Designing a minibinder against Transcription-associated protein 1

A glutamate stands out at this site on Transcription-associated protein 1 isoform X8, from Endopterygota. It places a negative charge at the edge of a helical surface rich in leucine and isoleucine.

Target sequence: MSVSESIPVITFRNYLNILNDPSAKEEIKLKATQELSEHFEMIIQSSSYPSFLETSLKIFMRILQEGDPQFIQENTMQHIRKLILEMIHRLPITENLRQHVKSIITMMLKILKTDNEENVLVSLRIIIELHKHFRPSFNPEDSSRISIQIYPTM

Starting minibinder, 68 residues long: DDDDDDDDEREEIKFAVKALKKKLKDFFDPDVIFLLIIILDYFASSGNPGSFRRIVRIIFKLVEEFKR

Backbone model:
Amino acid sequence: MSVSESIPVITFRNYLNILNDPSAKEEIKLKATQELSEHFEMIIQSSSYPSFLETSLKIFMRILQEGDPQFIQENTMQHIRKLILEMIHRLPITENLRQHVKSIITMMLKILKTDNEENVLVSLRIIIELHKHFRPSFNPEDSSRISIQIYPTM
Amino acid sequence: DDDDDDDDEREEIKFAVKALKKKLKDFFDPDVIFLLIIILDYFASSGNPGSFRRIVRIIFKLVEEFKR
């Protein structure tokens, strides 16, 4: 059991590399995502967490941004998106997260427009939780940043 | 059919926002209500009434979760 207390960064890096590989098959990406999700609490509690957080969020945001969102819940990519959103929701609310809050909320706002209902609900929960805990200042410049992230559809 | 397309982004949106704001006050802090109103404004100004109706319905579902 001593192995479980310090899961190596290389192991999680391999799973993240699979997710970041455009040539990897979707089923292989799903398995890697499932493994990350299964071990997420151990990663969060490890000394590797700050490095993992920065790397994983970049890859997660890329997948969420580049995916072709559809209302089909049985799609492999929609399952990967669900697991990613659930992991983002499971992130501990600590100072490590503060620098990422704006980018996370920005991506969640994009998801509200296009993803399936289950994923939109998780995204709303993430937005609400991060806003309540970090209470970002609402000033005119901050609201203009939100509008920059929102493009007209016409 | 007499309701085939009341794609009335103006009147229906105003009514839905007002009703939703009233219901939200029972379940969320003012900060959260303000955030949700900004989201609704974004969808209301997008020019896609179907997208607006969808997000309103999903927010109501979120309210049901917070009742318990």
């Amino acid at each position: 059991m001593s192995v479980s207390e310090s899961i190596p960064v290389i192991t999680f890096r391999n799973y993240l590399n699979i997710l970041n590989d455009p040539s990897a098959k979707e089923e292989i990406k799903l398995k890697a995502t499932q493994e990350l999700s299964e071990h997420f609490e151990m990663i969060i509690q490890s000394s590797s967490y700050p490095s993992f957080l920065e790397t994983s969020l970049k890859i997660f945001m890329r997948i969420l941004q580049e995916g072709d969102p559809q209302f089909i819940q049985e799609n492999t990519m929609q399952h990967i998106r669900k697991l990613i959103l659930e992991m983002i929701h499971r992130l501990p609310i600590t100072e490590n997260l503060r620098q990422h809050v704006k980018s996370i909320i920005t991506m969640m706002l994009k998801i509200l427009k296009t993803d399936n209902e289950e994923n939109v609900l998780v995204s709303l929960r993430i937005i609400i939780e991060l806003h309540k805990h970090f209470r970002p200042s609402f000033n005119p410049e901050d609201s203009s940043r939100i509008s920059i992230q929102i493009y007209p559809t016409m | 059919d007499d309701d085939d397309d009341d794609d009335d982004e103006r009147e229906e949106i105003k009514f839905a926002v007002k009703a939703l704001k009233k219901k939200l006050k029972d379940f969320f802090d003012p900060d959260v209500i303000f955030l949700l109103i900004i989201i609704l404004d974004y969808f209301a100004s997008s020019g896609n009434p179907g997208s607006f109706r969808r997000i309103v319905r999903i927010i109501f579902k979120l309210v049901e979760e917070f009742k318990r």

Every structure here is computer-generated, and every effect on binding is predicted from those structures rather than measured. Mutations are always in the binder, and residues numbered above 68 belong to the target.

At the start, the binder's second helix lays Val32, Leu35, Ile39, Tyr42 and Phe43 against the target, while Asp31 forms a salt bridge with target Arg135. The third helix adds nonpolar contacts through Ile58 and Leu62. Its Arg57 and Lys61 pair with the target's glutamate, Glu117, and its Glu65 pairs with Arg125.

Trial 1. Would L36Y, R54K and E65K, made together, be worth keeping for binding?

Prediction: No, binding declines sharply. In the starting design, Leu36 grazes target Leu124, Arg54 hydrogen-bonds to the backbone of Leu112 and Asp115, and Glu65 pairs with Arg125. The mutant cannot be placed reliably on the target. Lysine at 65 could repel Arg125, but this trial cannot divide the blame among the mutations.

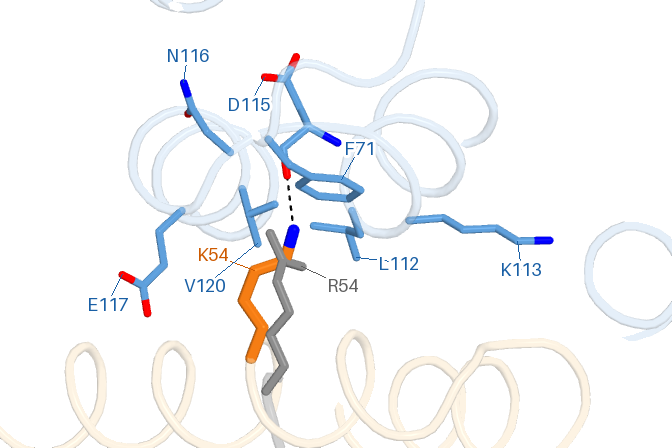
R54K near target Leu112, Asp115 and Glu117, with the old side chain gray, the new one orange and target residues blue. Only one of the repeated predictions is pictured each time, with dashes for its possible hydrogen bonds; only those that persist from model to model count as bonds in the text.

Trial 2. Does I39W raise binding?

Prediction: It doesn't; it lowers it greatly. Ile39, on the second helix, rests against target Leu109 and Leu112, and with tryptophan there no dependable bound arrangement emerges. Both side chains are hydrophobic, so the likely problem is the size and shape of the indole ring.

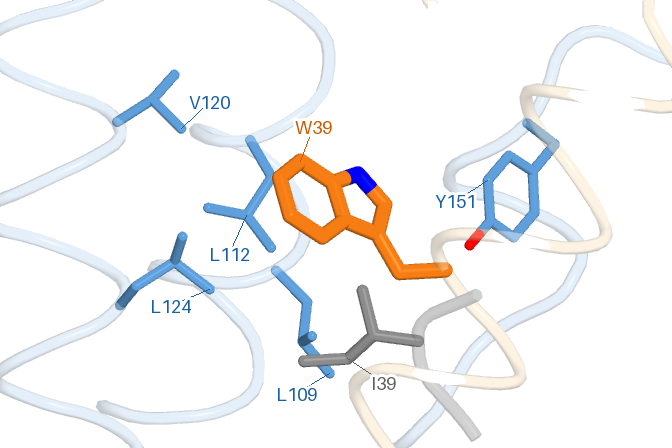
I39W with target Leu109, Leu112, Val120 and Leu124.

Trial 3. Is R54H positive, negative or null for affinity?

Prediction: Negative, most likely. Arg54, on the third helix, hydrogen-bonds to the target backbone at Leu112 and Asp115. Histidine leans on Glu117 instead, and binder Lys61 loses its contact with Leu121. The shorter side chain probably cannot reach the backbone groups that arginine does.

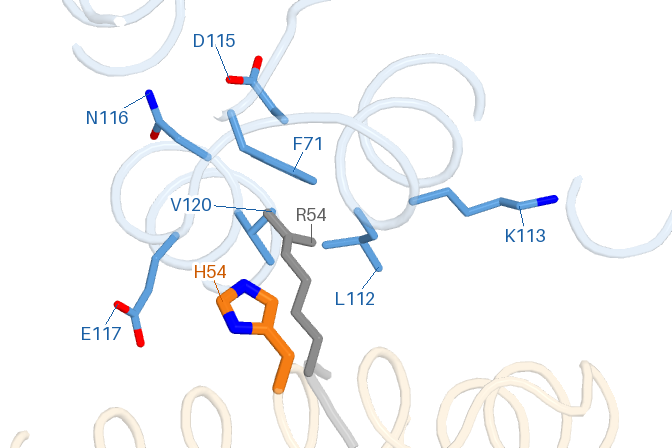
R54H with target Leu112, Asp115 and Glu117.

Trial 4. Is binding to the target worse or better with F28M?

Prediction: Neither; it is about unchanged. Phe28 lies in a binder loop and only brushes target Ile128, while methionine finds no lasting partner. The hydrogen bond from binder Tyr42 to Lys113 also disappears, at little apparent cost. The mutation is not carried forward.

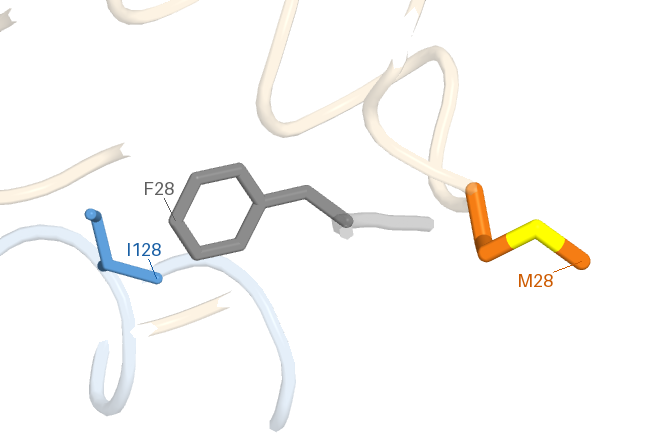
F28M beside target Ile128.

Trial 5. Is there any binding benefit from combining Y42A, I58Y and I59W?

Prediction: None. The set is a severe liability. Beforehand, Tyr42 lies along target Lys113 and hydrogen-bonds to it, Ile58 sits against Glu117, Val120 and Leu121, and Ile59 skims Leu124. Afterwards, the modelled complex is too uncertain to read. Removing a ring from the second helix and crowding the third with larger side chains are both plausible causes.

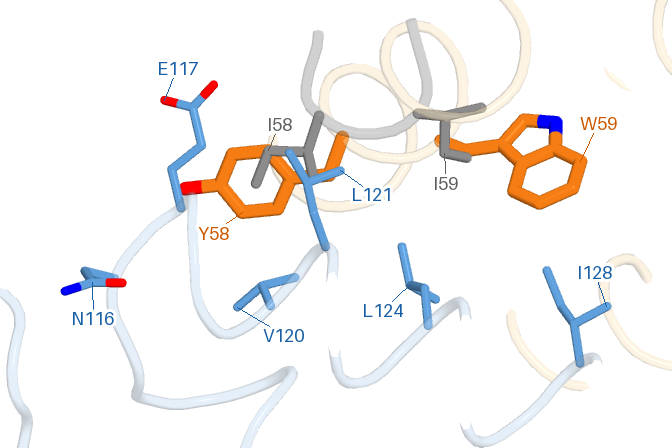
I58Y and I59W with target Glu117, Val120, Leu121 and Leu124.

Trial 6. If L62F were adopted, would it be worth keeping?

Prediction: No, binding declines with it. Leu62, on the third helix, touches target Leu121 and Arg125. Phenylalanine keeps these neighbours and adds Leu124 and Ile128, so the contacts alone do not explain the decline. A rigid, flat ring may fit awkwardly here even while it covers more surface.

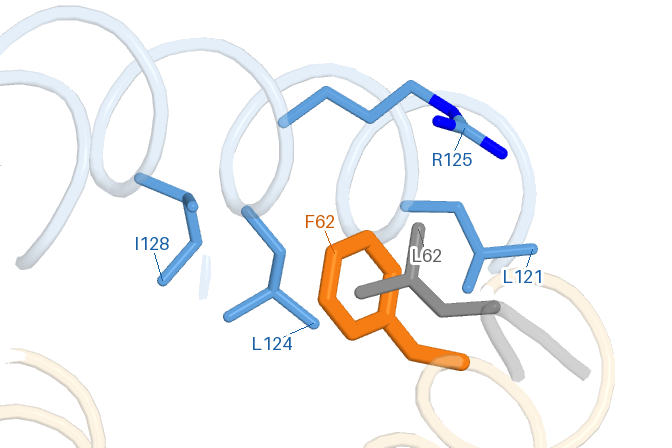
L62F with target Leu121, Leu124, Arg125 and Ile128.

Trial 7. Do F34L, L62M and E65Q together raise binding?

Prediction: They don't; binding is essentially flat. Leucine at 34 gives up the contact that phenylalanine makes with target Phe138. Gln65 replaces the salt bridge to Arg125 with a hydrogen bond, and binder Phe66 settles against that arginine. Met62 reaches the same residues as Phe62 in the previous trial. Its flexible chain may be easier to accommodate, although gains and losses could also be cancelling. The starting design remains the best design so far.

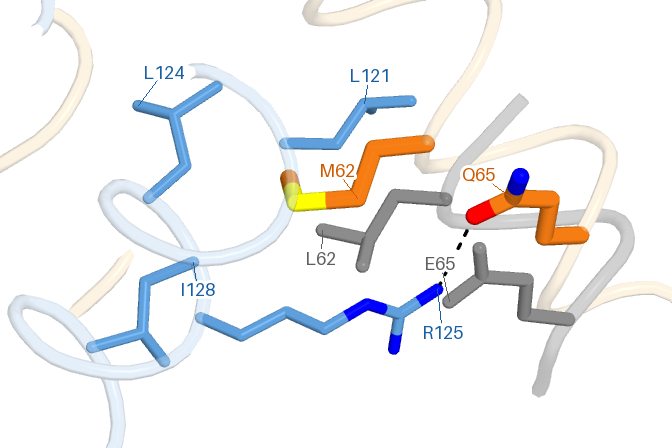
L62M and E65Q with target Leu121, Leu124, Arg125 and Ile128.

Trial 8. How does L24A rate for affinity: positive, negative or null?

Prediction: Positive, most likely. Position 24 is on the first helix, and neither leucine nor alanine there makes sustained contact with the target. The visible change is elsewhere, as binder Phe66 comes to rest on Arg125. Alanine is small and favors helices, so it may alter how the binder's own helices sit together, but the contacts do not establish this. L24A is kept in the best design so far.

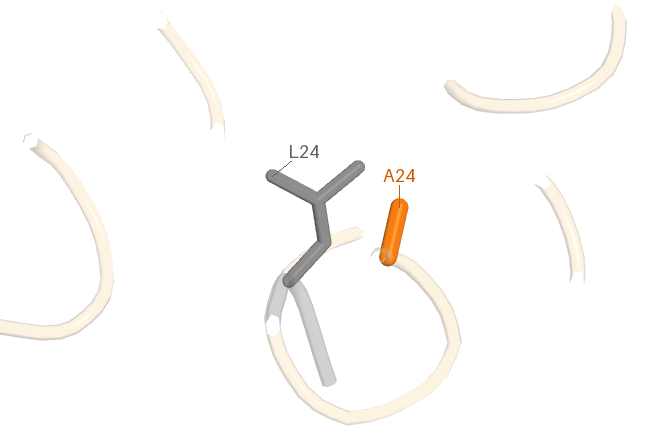
L24A, with no target residue near enough to draw.

Trial 9. Is binding worse or better once D41E is added?

Prediction: Neither; it stays about level. Although position 41 is on the second helix, neither aspartate nor glutamate engages the target consistently. Lengthening the side chain while keeping its charge seems to matter little, and the mutation is set aside.

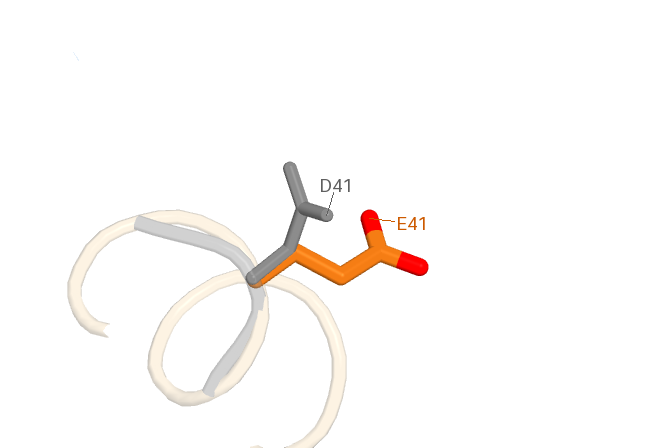
D41E, with the old binder laid onto the new pose and no target residue near enough to draw.

Trial 10. Does any binding benefit come from D31Q, V32F and I38L together?

Prediction: None. They are a major liability. All three lie on the second helix. Neutral Gln31 loses the salt bridge to target Arg135 and only grazes that residue and His131. Phe32 keeps valine's contact with Ile128 but exchanges Lys132 for His131, and Leu38 loses isoleucine's contact with Ile146. Elsewhere, binder Leu62 gains Ile128 while Phe66 leaves Arg125. The lost charge pair and the altered nonpolar shapes may both contribute.

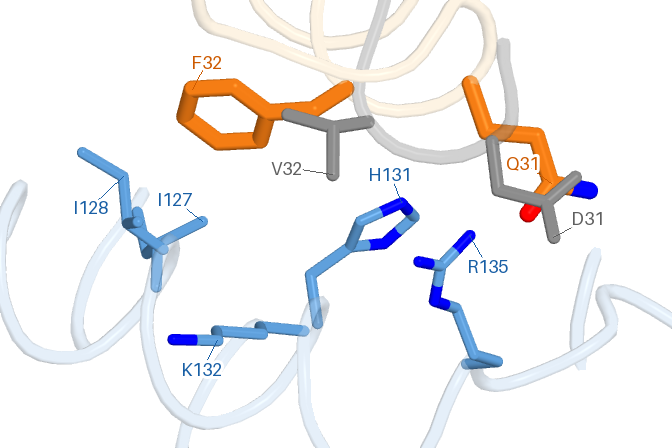
V32F and D31Q with target Ile128, His131, Lys132 and Arg135.

Trial 11. Would F34N be worth keeping for binding purposes?

Prediction: Not especially; binding barely changes. Phe34 touches target Phe138 in the starting design, but it has no stable partner in the best design so far, and asparagine finds none either. That probably explains why a small polar residue can replace the ring. The mutation is not adopted here.

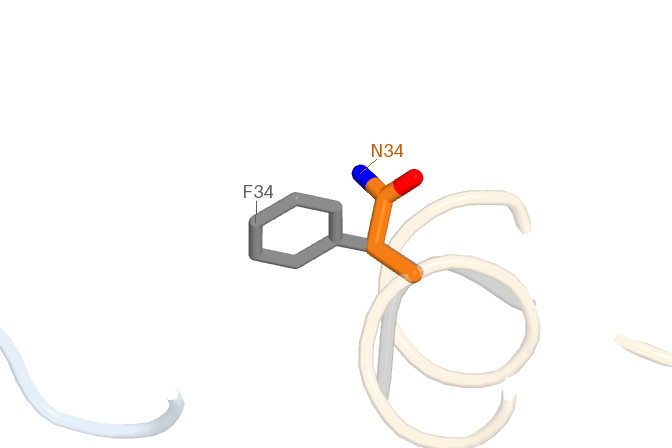
F34N, with the old binder laid onto the new pose and no target residue close enough to show.

Trial 12. Does L35S raise binding?

Prediction: It doesn't; binding falls steeply. Leu35, on the second helix, presses against target Ile127 and His131. Serine still touches His131 and even hydrogen-bonds to it, but it loses Ile127, and binder Phe66 comes away from Arg125. The new polar bond apparently cannot make up for the nonpolar surface that leucine buries.

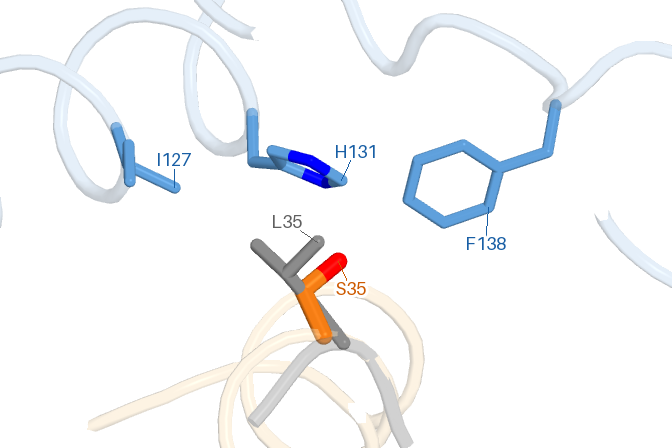
L35S with target Ile127, His131 and Phe138.

Trial 13. Is the combination of D31N, I55V and F66M positive, negative or null for affinity?

Prediction: Negative, most likely. Asn31 stays against target Arg135 but lacks the charge for a salt bridge. On the third helix, Ile55 lightly touches Leu112 and Val120, whereas valine brushes only Leu112, and Met66 makes fainter contact with Arg125 than phenylalanine does. Binder Ile39 also loses Leu112. As in trial 10, removing the charge at 31 is a reasonable suspect, though neither trial isolates it.

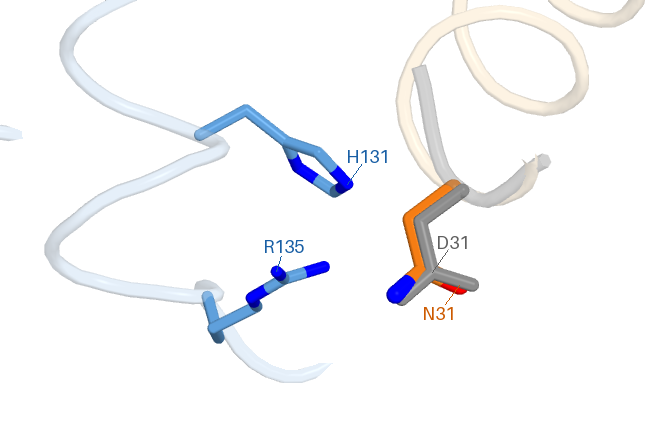
D31N with target His131 and Arg135, the old binder laid onto the new pose.

Trial 14. Is binding worse or better with F43L, R54K and I58V?

Prediction: Worse. Leu43 retains target Leu112 and Lys113. Lys54 preserves the backbone hydrogen bond to Asp115 and adds contact with Glu117 and Val120, while Val58 keeps isoleucine's partners and adds Leu124. The losses come at other binder residues: Ile39 trades Leu112 for Ile127, Tyr42 loses its hydrogen bond to Lys113, and Lys61 leaves Leu121. Since Tyr42 also gains Leu109 and Ile55 closes on Leu112, the contacts give no clear explanation, but they suggest a shift to a less favorable fit.

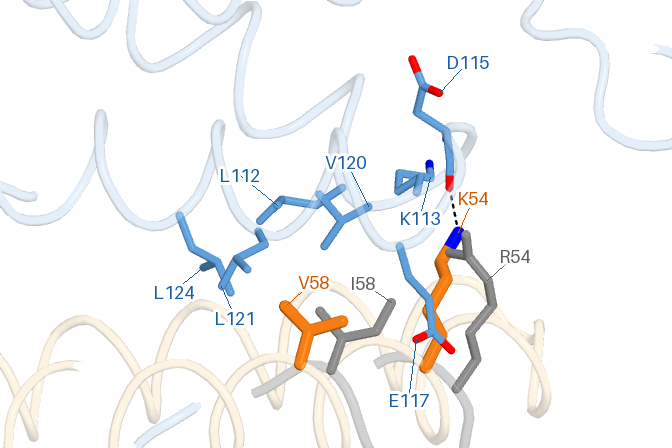
R54K and I58V with target Asp115, Glu117, Val120, Leu121 and Leu124.

Trial 15. Is there any binding benefit from F34N, D41E and K61R together?

Prediction: Yes, a benefit is expected. Positions 34 and 41 lack regular target contact both before and after. On the third helix, Arg61 keeps lysine's salt bridge to target Glu117 and its contact with Leu121, and also pairs with Glu118. Arginine's broad charged group is well suited to spanning neighbouring carboxylates. F34N and D41E each change little alone, so K61R is the likeliest source of the gain, though it is not tested separately. All three join L24A in the best design so far.

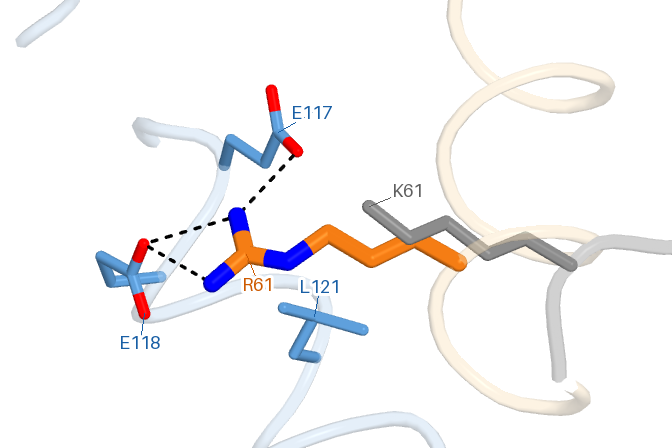
K61R with target Glu117, Glu118 and Leu121.

Trial 16. If L36Y alone were added, would it be worth keeping?

Prediction: No, binding drops by a wide margin. Leu36, on the second helix, just reaches target Ile128, and tyrosine makes fuller contact with it. That change does not itself explain the loss. The larger ring may crowd the helices or bury its hydroxyl without a partner. The result suggests that L36Y also contributes to the decline in trial 1.

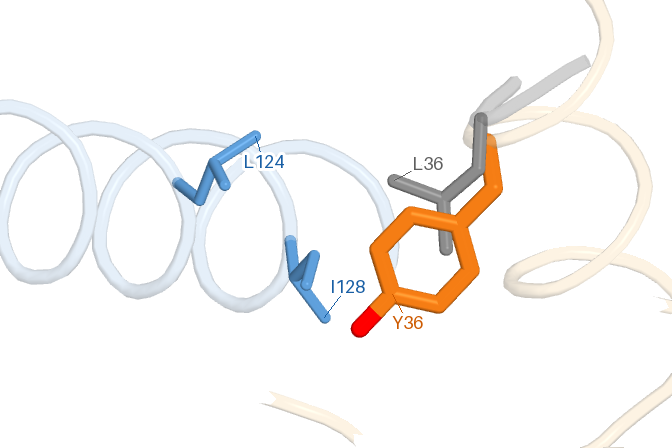
L36Y with target Leu124 and Ile128.

The best design overall comes from trial 15 and carries L24A, F34N, D41E and K61R. It is predicted to bind far better than the starting design, and its interface is modelled with confidence.

Final sequence: DDDDDDDDEREEIKFAVKALKKKAKDFFDPDVINLLIIILEYFASSGNPGSFRRIVRIIFRLVEEFKR

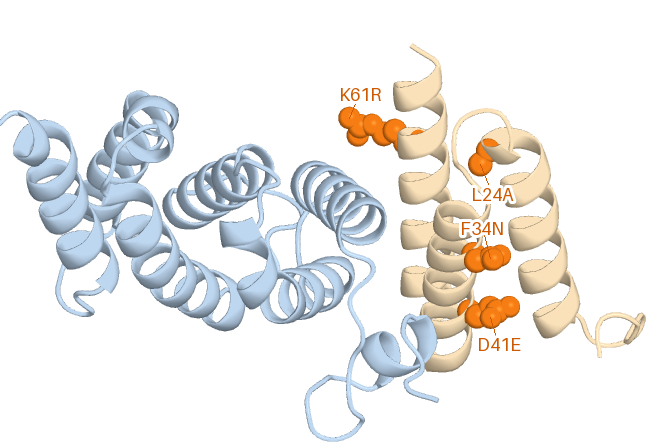
The whole final complex, with the target pale blue, the binder pale orange and the side chains that differ from the start as orange spheres.

For this target, the predictions favor a binder with medium-sized aliphatic side chains along the middle of the interface. Leu35 covers target Ile127 and His131, Ile39 meets Leu109 and Leu112, and Ile58 and Leu62 share the surface around Leu121. Val32 and Ile38 extend this nonpolar face, and the aromatic Tyr42 and Phe43 lie against target Lys113, although these four and Ile58 are changed only in combinations.

Around that face, the predictions favor complementary charges: Asp31 opposite target Arg135, Arg57 opposite Glu117, and Arg61 opposite both Glu117 and Glu118. Glu65 pairs with Arg125, with glutamine tolerated in one combination. Arginine at 54, which reaches the target backbone, is present in every design that is kept. Away from the interface, alanine is preferred to leucine at 24, and positions 28, 34 and 41 accept the substitutions tried.

The changes to avoid, on these predictions, are large aromatic rings at 36, 39 and 62, a small polar residue at 35, histidine at 54 and probably the loss of negative charge at 31. Added contact is a poor guide by itself, since several mutations touch more of the target and still lower predicted binding.